# Interface mutations in a minibinder against 3-hydroxydecanoyl-[acyl-carrier-protein] dehydratase

Target dehydratase: MTKQHSFEREELLQCSQGELFGPGNAQLPAPNMLMLDRVVRICEEGGHYGKGELIAELDIHPDLWFFDCHFPGDPVMPGCLGLDAMWQLVGFHLGWLGHPGRGRALGCGEVKFSGQILPDANKVTYHIHMKRVITRRLILGIADGTVSVDGREIYQANDLRVGLFTSTANF

Starting 71-residue minibinder: DDDPDDIIIELLPGATLKINPKGETTLTMDETFFNYDPEDVDFEQAKKTKKKMHILEKILWFINVPVKKKN

The predicted pose of the binder on its target:
């Protein structure tokens, strides 16, 4: 039992520097685009498909950078950042499994946005259910996900797709 | 299915944003957007999709998704 099943922010920042999964492998964005404070649980099994599960969190407070610019006098977390957090987590899972290459979002089947995240919220929770990892020519992770704010589910995503690329020089 | 009061915006070929009267928003991507089999995607198809993703992410940033809750 050598795989780690939870990660604090300091370890996520190591991932952003290529120090968690190694050079050329999955990296999280940082600092401002990192939409995760911790991974509470990551497993090779579990989730809706029995093929992997992540639960991660972002602490919400009024000082977060996007509340100042989105929008002045009318702050709300952009939904695209919650969507990006789910892609960040799918990429993280692939790197955690030991697959080589840097992650890039390759779309999703559908995502619904039915609520908002305001500065007075306390915590956002992301829940990822790995559906498939395809390892033929491109390593491709496919997952469903949800975003909840203070226990209320507000985003639902199907078929989030992240590919791992061992060369990104010509992108 | 589509309600006549829904606002439907094609952001890119195969990527559609639908907004219902309550302000709830759905982003959908279809086979026109992907144009690949997930069972056997190759590097060139993924590269094309990645370029589309770059454009889409810029568009989504300007469009402000999701819409704020309405009374």
């Amino acid at each position: 039992m050598t795989k780690q099943h939870s990660f604090e922010r300091e370890e996520l920042l190591q991932c952003s520097q290529g120090e968690l999964f190694g050079p050329g492998n999955a990296q999280l964005p940082a600092p401002n685009m990192l939409m995760l404070d911790r991974v509470v649980r990551i497993c090779e099994e579990g989730g809706h498909y029995g093929k992997g599960e992540l639960i991660a969190e972002l602490d919400i407070h009024p000082d977060l950078w996007f509340f100042d610019c989105h929008f002045p006098g009318d702050p709300v977390m952009p939904g695209c950042l919650g969507l990006d957090a789910m892609w960040q987590l799918v990429g993280f899972h692939l790197g955690w499994l030991g697959h080589p290459g840097r992650g890039r979002a390759l779309g999703c089947g559908e995502v619904k946005f039915s609520g908002q995240i305001l500065p007075d919220a306390n915590k956002v929770t992301y829940h990822i259910h790995m559906k498939r990892v395809i390892t033929r020519r491109l390593i491709l992770g496919i997952a469903d996900g949800t975003v909840s704010v203070d226990g209320r589910e507000i985003y639902q995503a199907n078929d989030l797709r992240v590919g791992l690329f061992t060369s990104t020089a010509n992108f | 299915d589509d309600d006549p009061d829904d606002i439907i915006i094609e952001l890119l070929p195969g990527a559609t944003l639908k907004i219902n009267p309550k302000g709830e928003t759905t982003l959908t991507m279809d086979e026109t957007f992907f144009n690949y089999d997930p069972e056997d995607v190759d590097f060139e198809q993924a590269k094309k999709t990645k370029k589309k993703m770059h454009i889409l992410e810029k568009i989504l940033w300007f469009i402000n998704v999701p819409v704020k809750k309405k009374n």

In the starting model, a binder strand (residues 24–29) paired with the target backbone between G109 and F113. The following loop approached the target's R132, R136, R137 and R161, and a binder helix ran from target F165 past L106 and W87 to C80. All structures and binding effects reported here were calculated, and none was measured.

## 1. E57M

Binder E57 sat on the helix, close to the like-charged target D84. Replacing it with methionine was predicted to be advantageous, and the mutation was carried forward. M57 rested against target C80 and W87, while binder W61 gained contacts with target C69 and H70. The benefit probably came from exchanging charge repulsion for nonpolar packing.

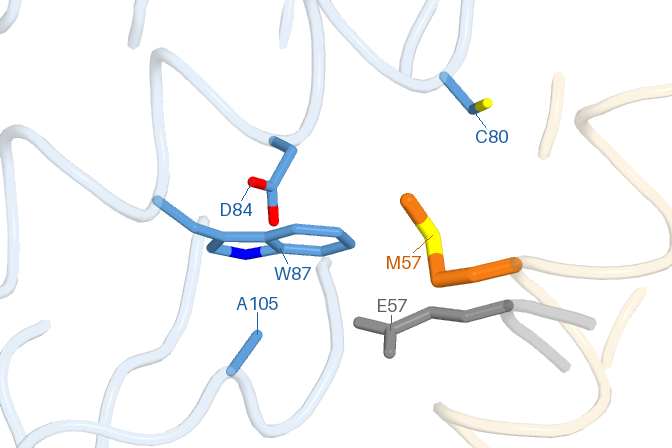
E57M beside target C80, D84 and W87, with the old side chain gray, the new one orange and target residues blue. In every panel, a dashed line is a polar contact in that particular model; the description keeps to bonds found in a majority of the models.

## 2. F43E

In the best design so far, helix residue F43 touched target L138. Glutamate was predicted to be tolerated, without a clear gain, and was not adopted at this stage. E43 retained the L138 contact, reached target F165 and hydrogen-bonded to T166 and the S167 backbone. These bonds may only have offset the cost of partly burying a charge.

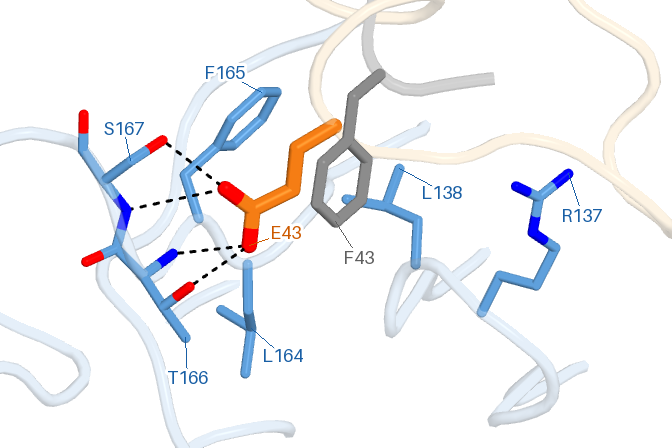
F43E near target L138, F165, T166 and S167.

## 3. F34D

Binder loop residue F34 lay against target G107, C108 and R161. The prediction for aspartate was damaging. D34 formed a salt bridge with R161 but gave up the ring's packing, suggesting that covering this surface mattered more than matching its charge.

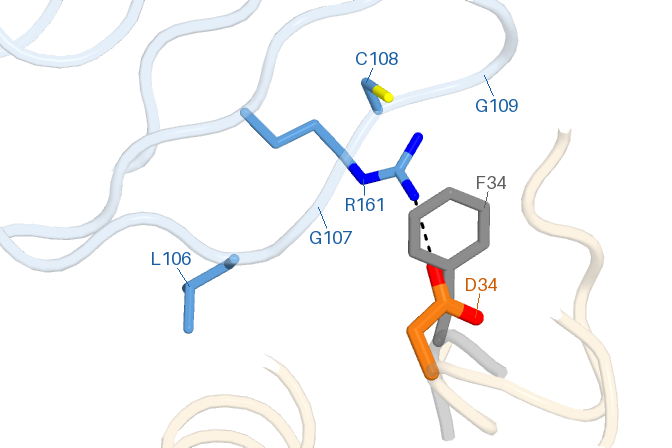
F34D with target G107, C108 and R161.

## 4. L60V

L60, on the binder helix, only grazed target C80 and L83. Shortening it to valine was predicted to be damaging. V60 remained marginally in reach of C80, but binder M57 lost its contact with that cysteine and W61 lost target C69. Valine, a poorer helix former, may have supported these neighbours less well.

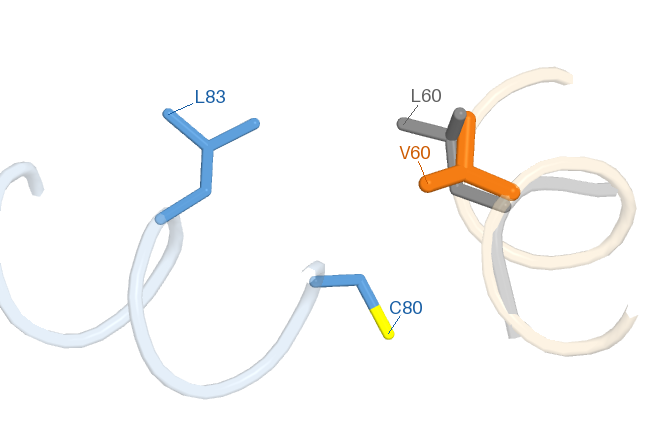
L60V next to target C80 and L83.

## 5. L27D and D40L

Binder L27 met target V111 through both packing and a backbone hydrogen bond, while loop residue D40 formed salt bridges with target R136 and R137. Together, the mutations were predicted to be severely damaging. The candidate could not be placed reliably on the target. A charge against V111 and the removal of an acid beside the arginines were both plausible causes.

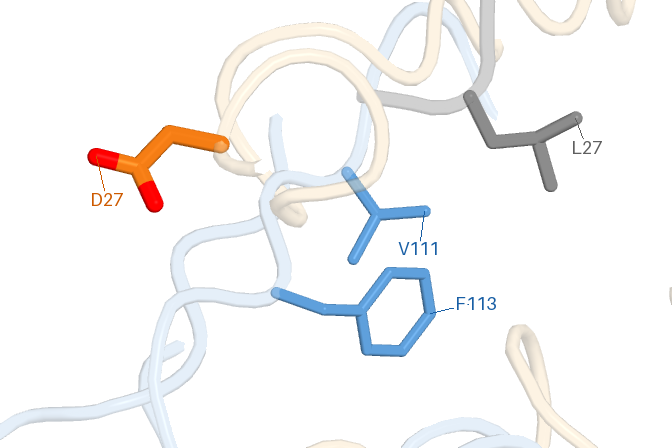
L27D near target V111 and F113, with the candidate superimposed on the earlier design's pose.

## 6. M53L and V65E

Helix residue M53 contacted target W87 and A105–G107, and loop residue V65 touched target F113. This pair was predicted to be tolerated, leaving the best design so far unchanged. L53 kept the same partners, apparently a reasonable nonpolar substitute, whereas E65 made no persistent target contact.

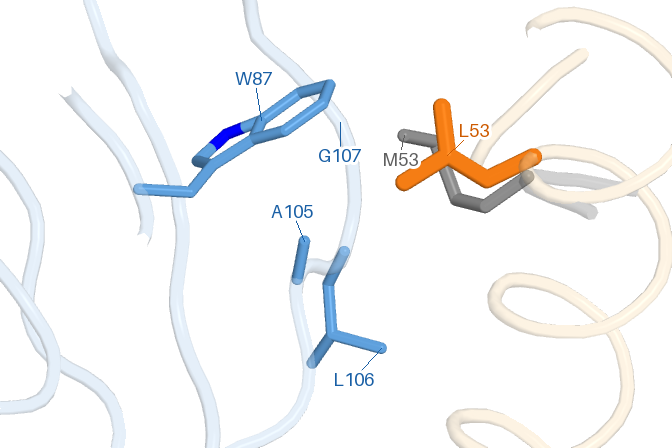
M53L among target W87, A105, L106 and G107.

## 7. E39D and A46S

E39 in the binder loop formed a salt bridge with target R132, and A46 on the helix touched target F165. A strongly damaging effect was predicted for the combination. D39 kept the salt bridge, and S46 touched both F165 and target L106, so the contacts did not explain the result.

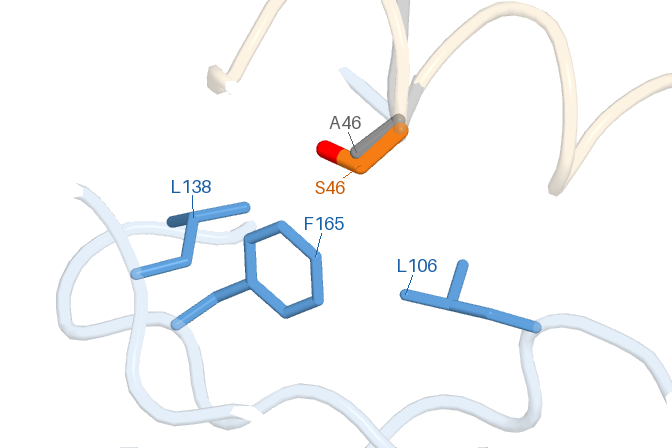
A46S beside target L106, L138 and F165.

## 8. F43E and V65L

Binder F43 and V65 rested on target L138 and F113, respectively. Mutating both was predicted to be advantageous, and this candidate became the best design so far. E43 again hydrogen-bonded to target T166 and S167, while L65 reached target G79 as well as F113. Since F43E alone had been neutral, the longer nonpolar side chain at 65 probably supplied the gain, although it may have depended on E43.

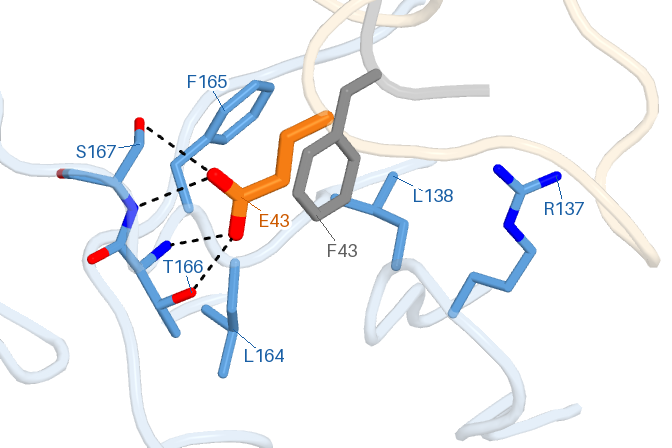
F43E with target L138, F165, T166 and S167.

## 9. K50Q

Helix residue K50 lay against target R104, bringing two positive charges together. Glutamine was tolerated in the prediction but was not carried forward. Q50 touched R104 and target F171, and the lack of improvement suggested that repulsion had cost little here.

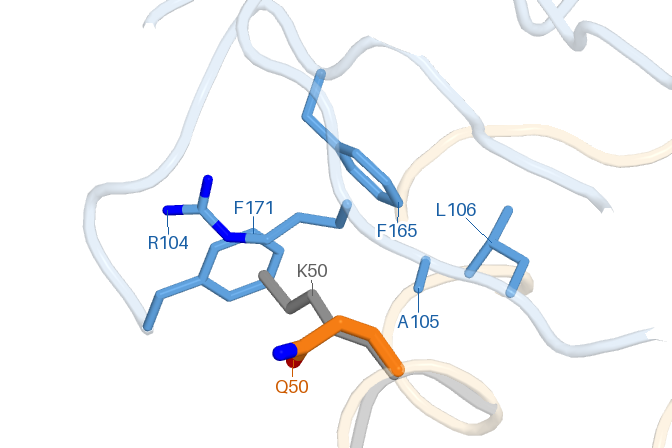
K50Q near target R104 and F171.

## 10. M29H

On the binder strand, M29 covered target G107 and C108 and shared a backbone hydrogen bond with G109. Histidine was predicted to be highly damaging. H29 hydrogen-bonded to the C108 and G109 backbones but no longer covered G107, and binder L65 lost its contacts with target G79 and F113. A rigid, polar ring probably fitted this surface less well than flexible methionine.

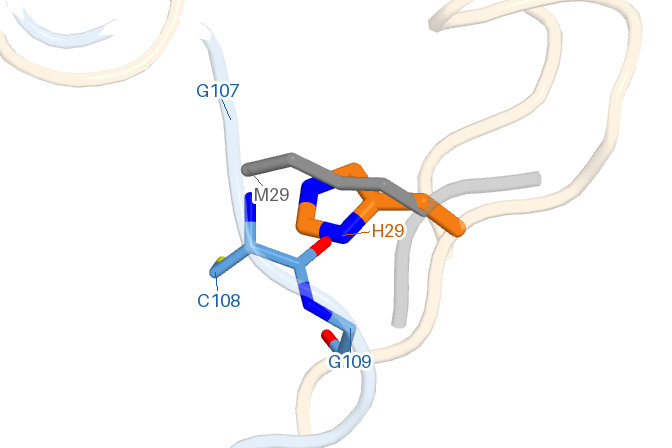
M29H against target G107, C108 and G109.

## 11. F34M and K50R

Binder F34 contacted target G107, C108 and R161, and K50 adjoined target R104. The double mutation was predicted to be advantageous and was retained. M34 preserved the G107 and R161 contacts. R50 stayed near R104, added packing with target L106 and F171, and hydrogen-bonded to the A105 backbone. Arginine's reach or methionine's flexibility may have helped, but neither mutation was tested alone.

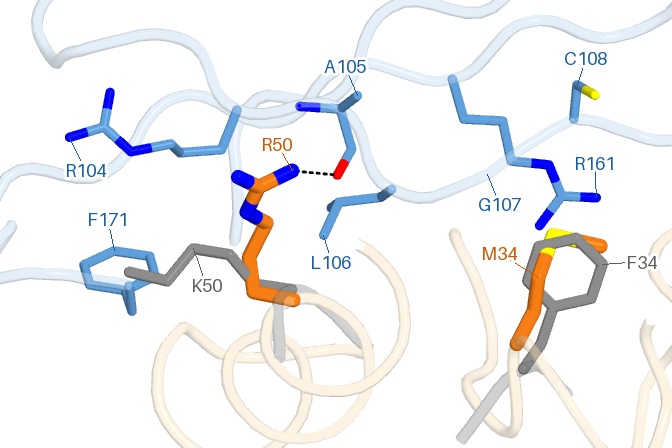
K50R and F34M with target R104, A105, L106, G107, R161 and F171.

## 12. M57V and K68T

Binder M57 sat against target C80 and W87, while loop residue K68 formed a salt bridge with target D74. The computed effect of the pair was damaging. V57 had no stable target contact, T68 only brushed target Q116, and binder W61 lost its contacts with target C69 and H70. Both replacements were probably too short to reach the former partners, though their separate costs were unknown.

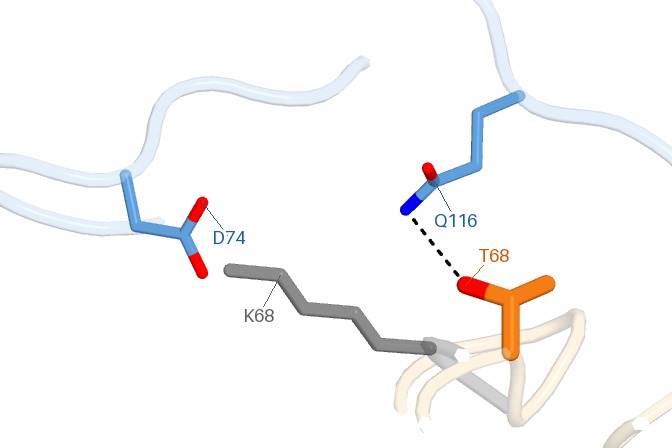
K68T beside target D74 and Q116.

## 13. R50L and N64P

Binder R50 engaged target R104–L106 and F171, whereas loop residue N64 made only glancing contact with target H70, F71, V76 and Q116. The mutations were predicted to be tolerated together, and neither was kept. L50 touched only R104, while P64 formed a backbone hydrogen bond with target G79. A loss at one site may have balanced a gain at the other.

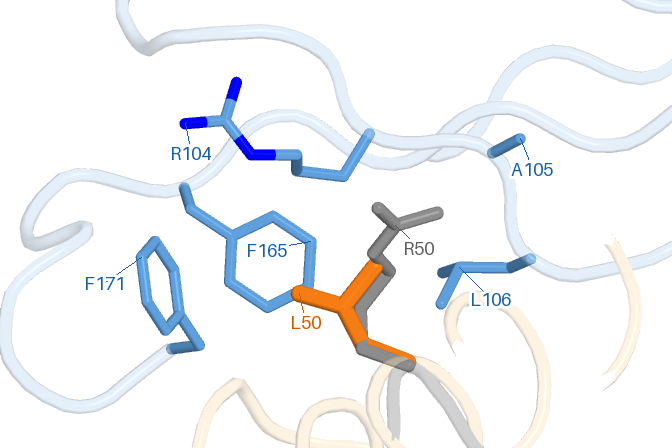
R50L near target R104, A105, L106 and F171.

## 14. T26M

Strand residue T26 lay against target E110 and K112. Methionine here was predicted to be damaging. M26 kept both partners, but hydrogen bonds from binder Y36 to target R161 and from binder E43 to target S167 disappeared. The local contacts offered no explanation, though threonine's preference for strands may have mattered.

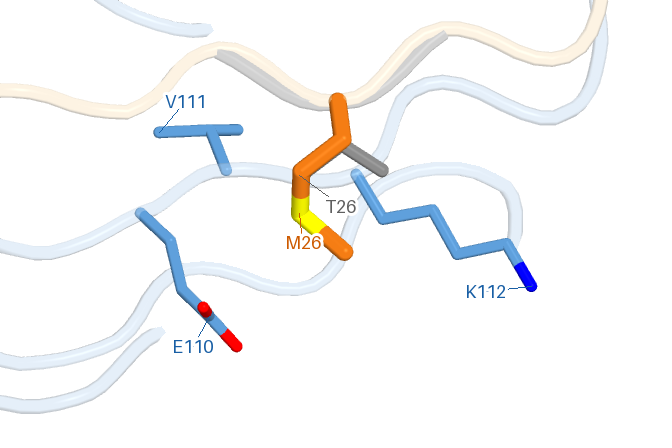
T26M alongside target E110, V111 and K112.

## 15. L60Y

Binder L60 made only slight contact with target C80. Enlarging it to tyrosine was predicted to be severely damaging. Y60 pressed against C80 and target F113, while distant contacts with target K112, R137 and S167 were reduced. The ring may have shifted the binder, and together with L60V this suggested a position suited to leucine's size and shape.

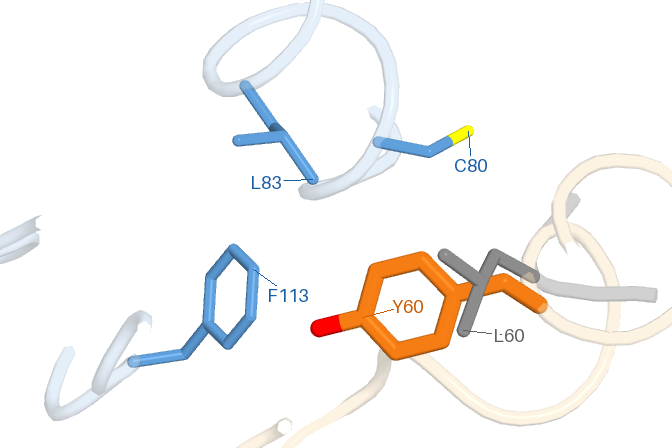
L60Y among target C80, L83 and F113.

## Final design and target preferences

Candidate 11 was the best overall, carrying F34M, F43E, K50R, E57M and V65L. Its predicted binding was far better than that of the starting design, and its interface was modelled with confidence.

Final sequence: DDDPDDIIIELLPGATLKINPKGETTLTMDETFMNYDPEDVDEEQAKKTRKKMHILMKILWFINLPVKKKN

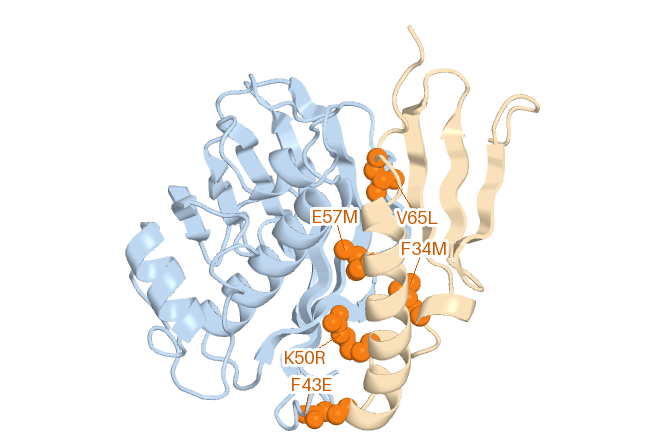
The final complex, with the target pale blue, the binder pale orange and side chains that differ from the start as orange spheres.

The predictions favored a binder strand paired with the target backbone through positions 25, 27 and 29, retaining T26, L27 and M29. They also favored nonpolar side chains at 53 and 57 against target W87, leucine at 60, and nonpolar packing at 34 and 65. Binder W61 contacted a broad patch around target C80 but was never varied. The preferred polar arrangement placed binder E39, D40 and D42 by the target's arginines, K68 by target D74, and E43 and R50 within hydrogen-bonding reach of the target backbone, although 43 and 50 accepted other residues.

The predictions argued against an acid at 57 or 34, histidine at 29, methionine at 26, and valine or tyrosine at 60. L27D with D40L, E39D with A46S, and M57V with K68T were disfavored as pairs. At 29 and 34, new polar bonds did not appear to compensate for lost nonpolar packing.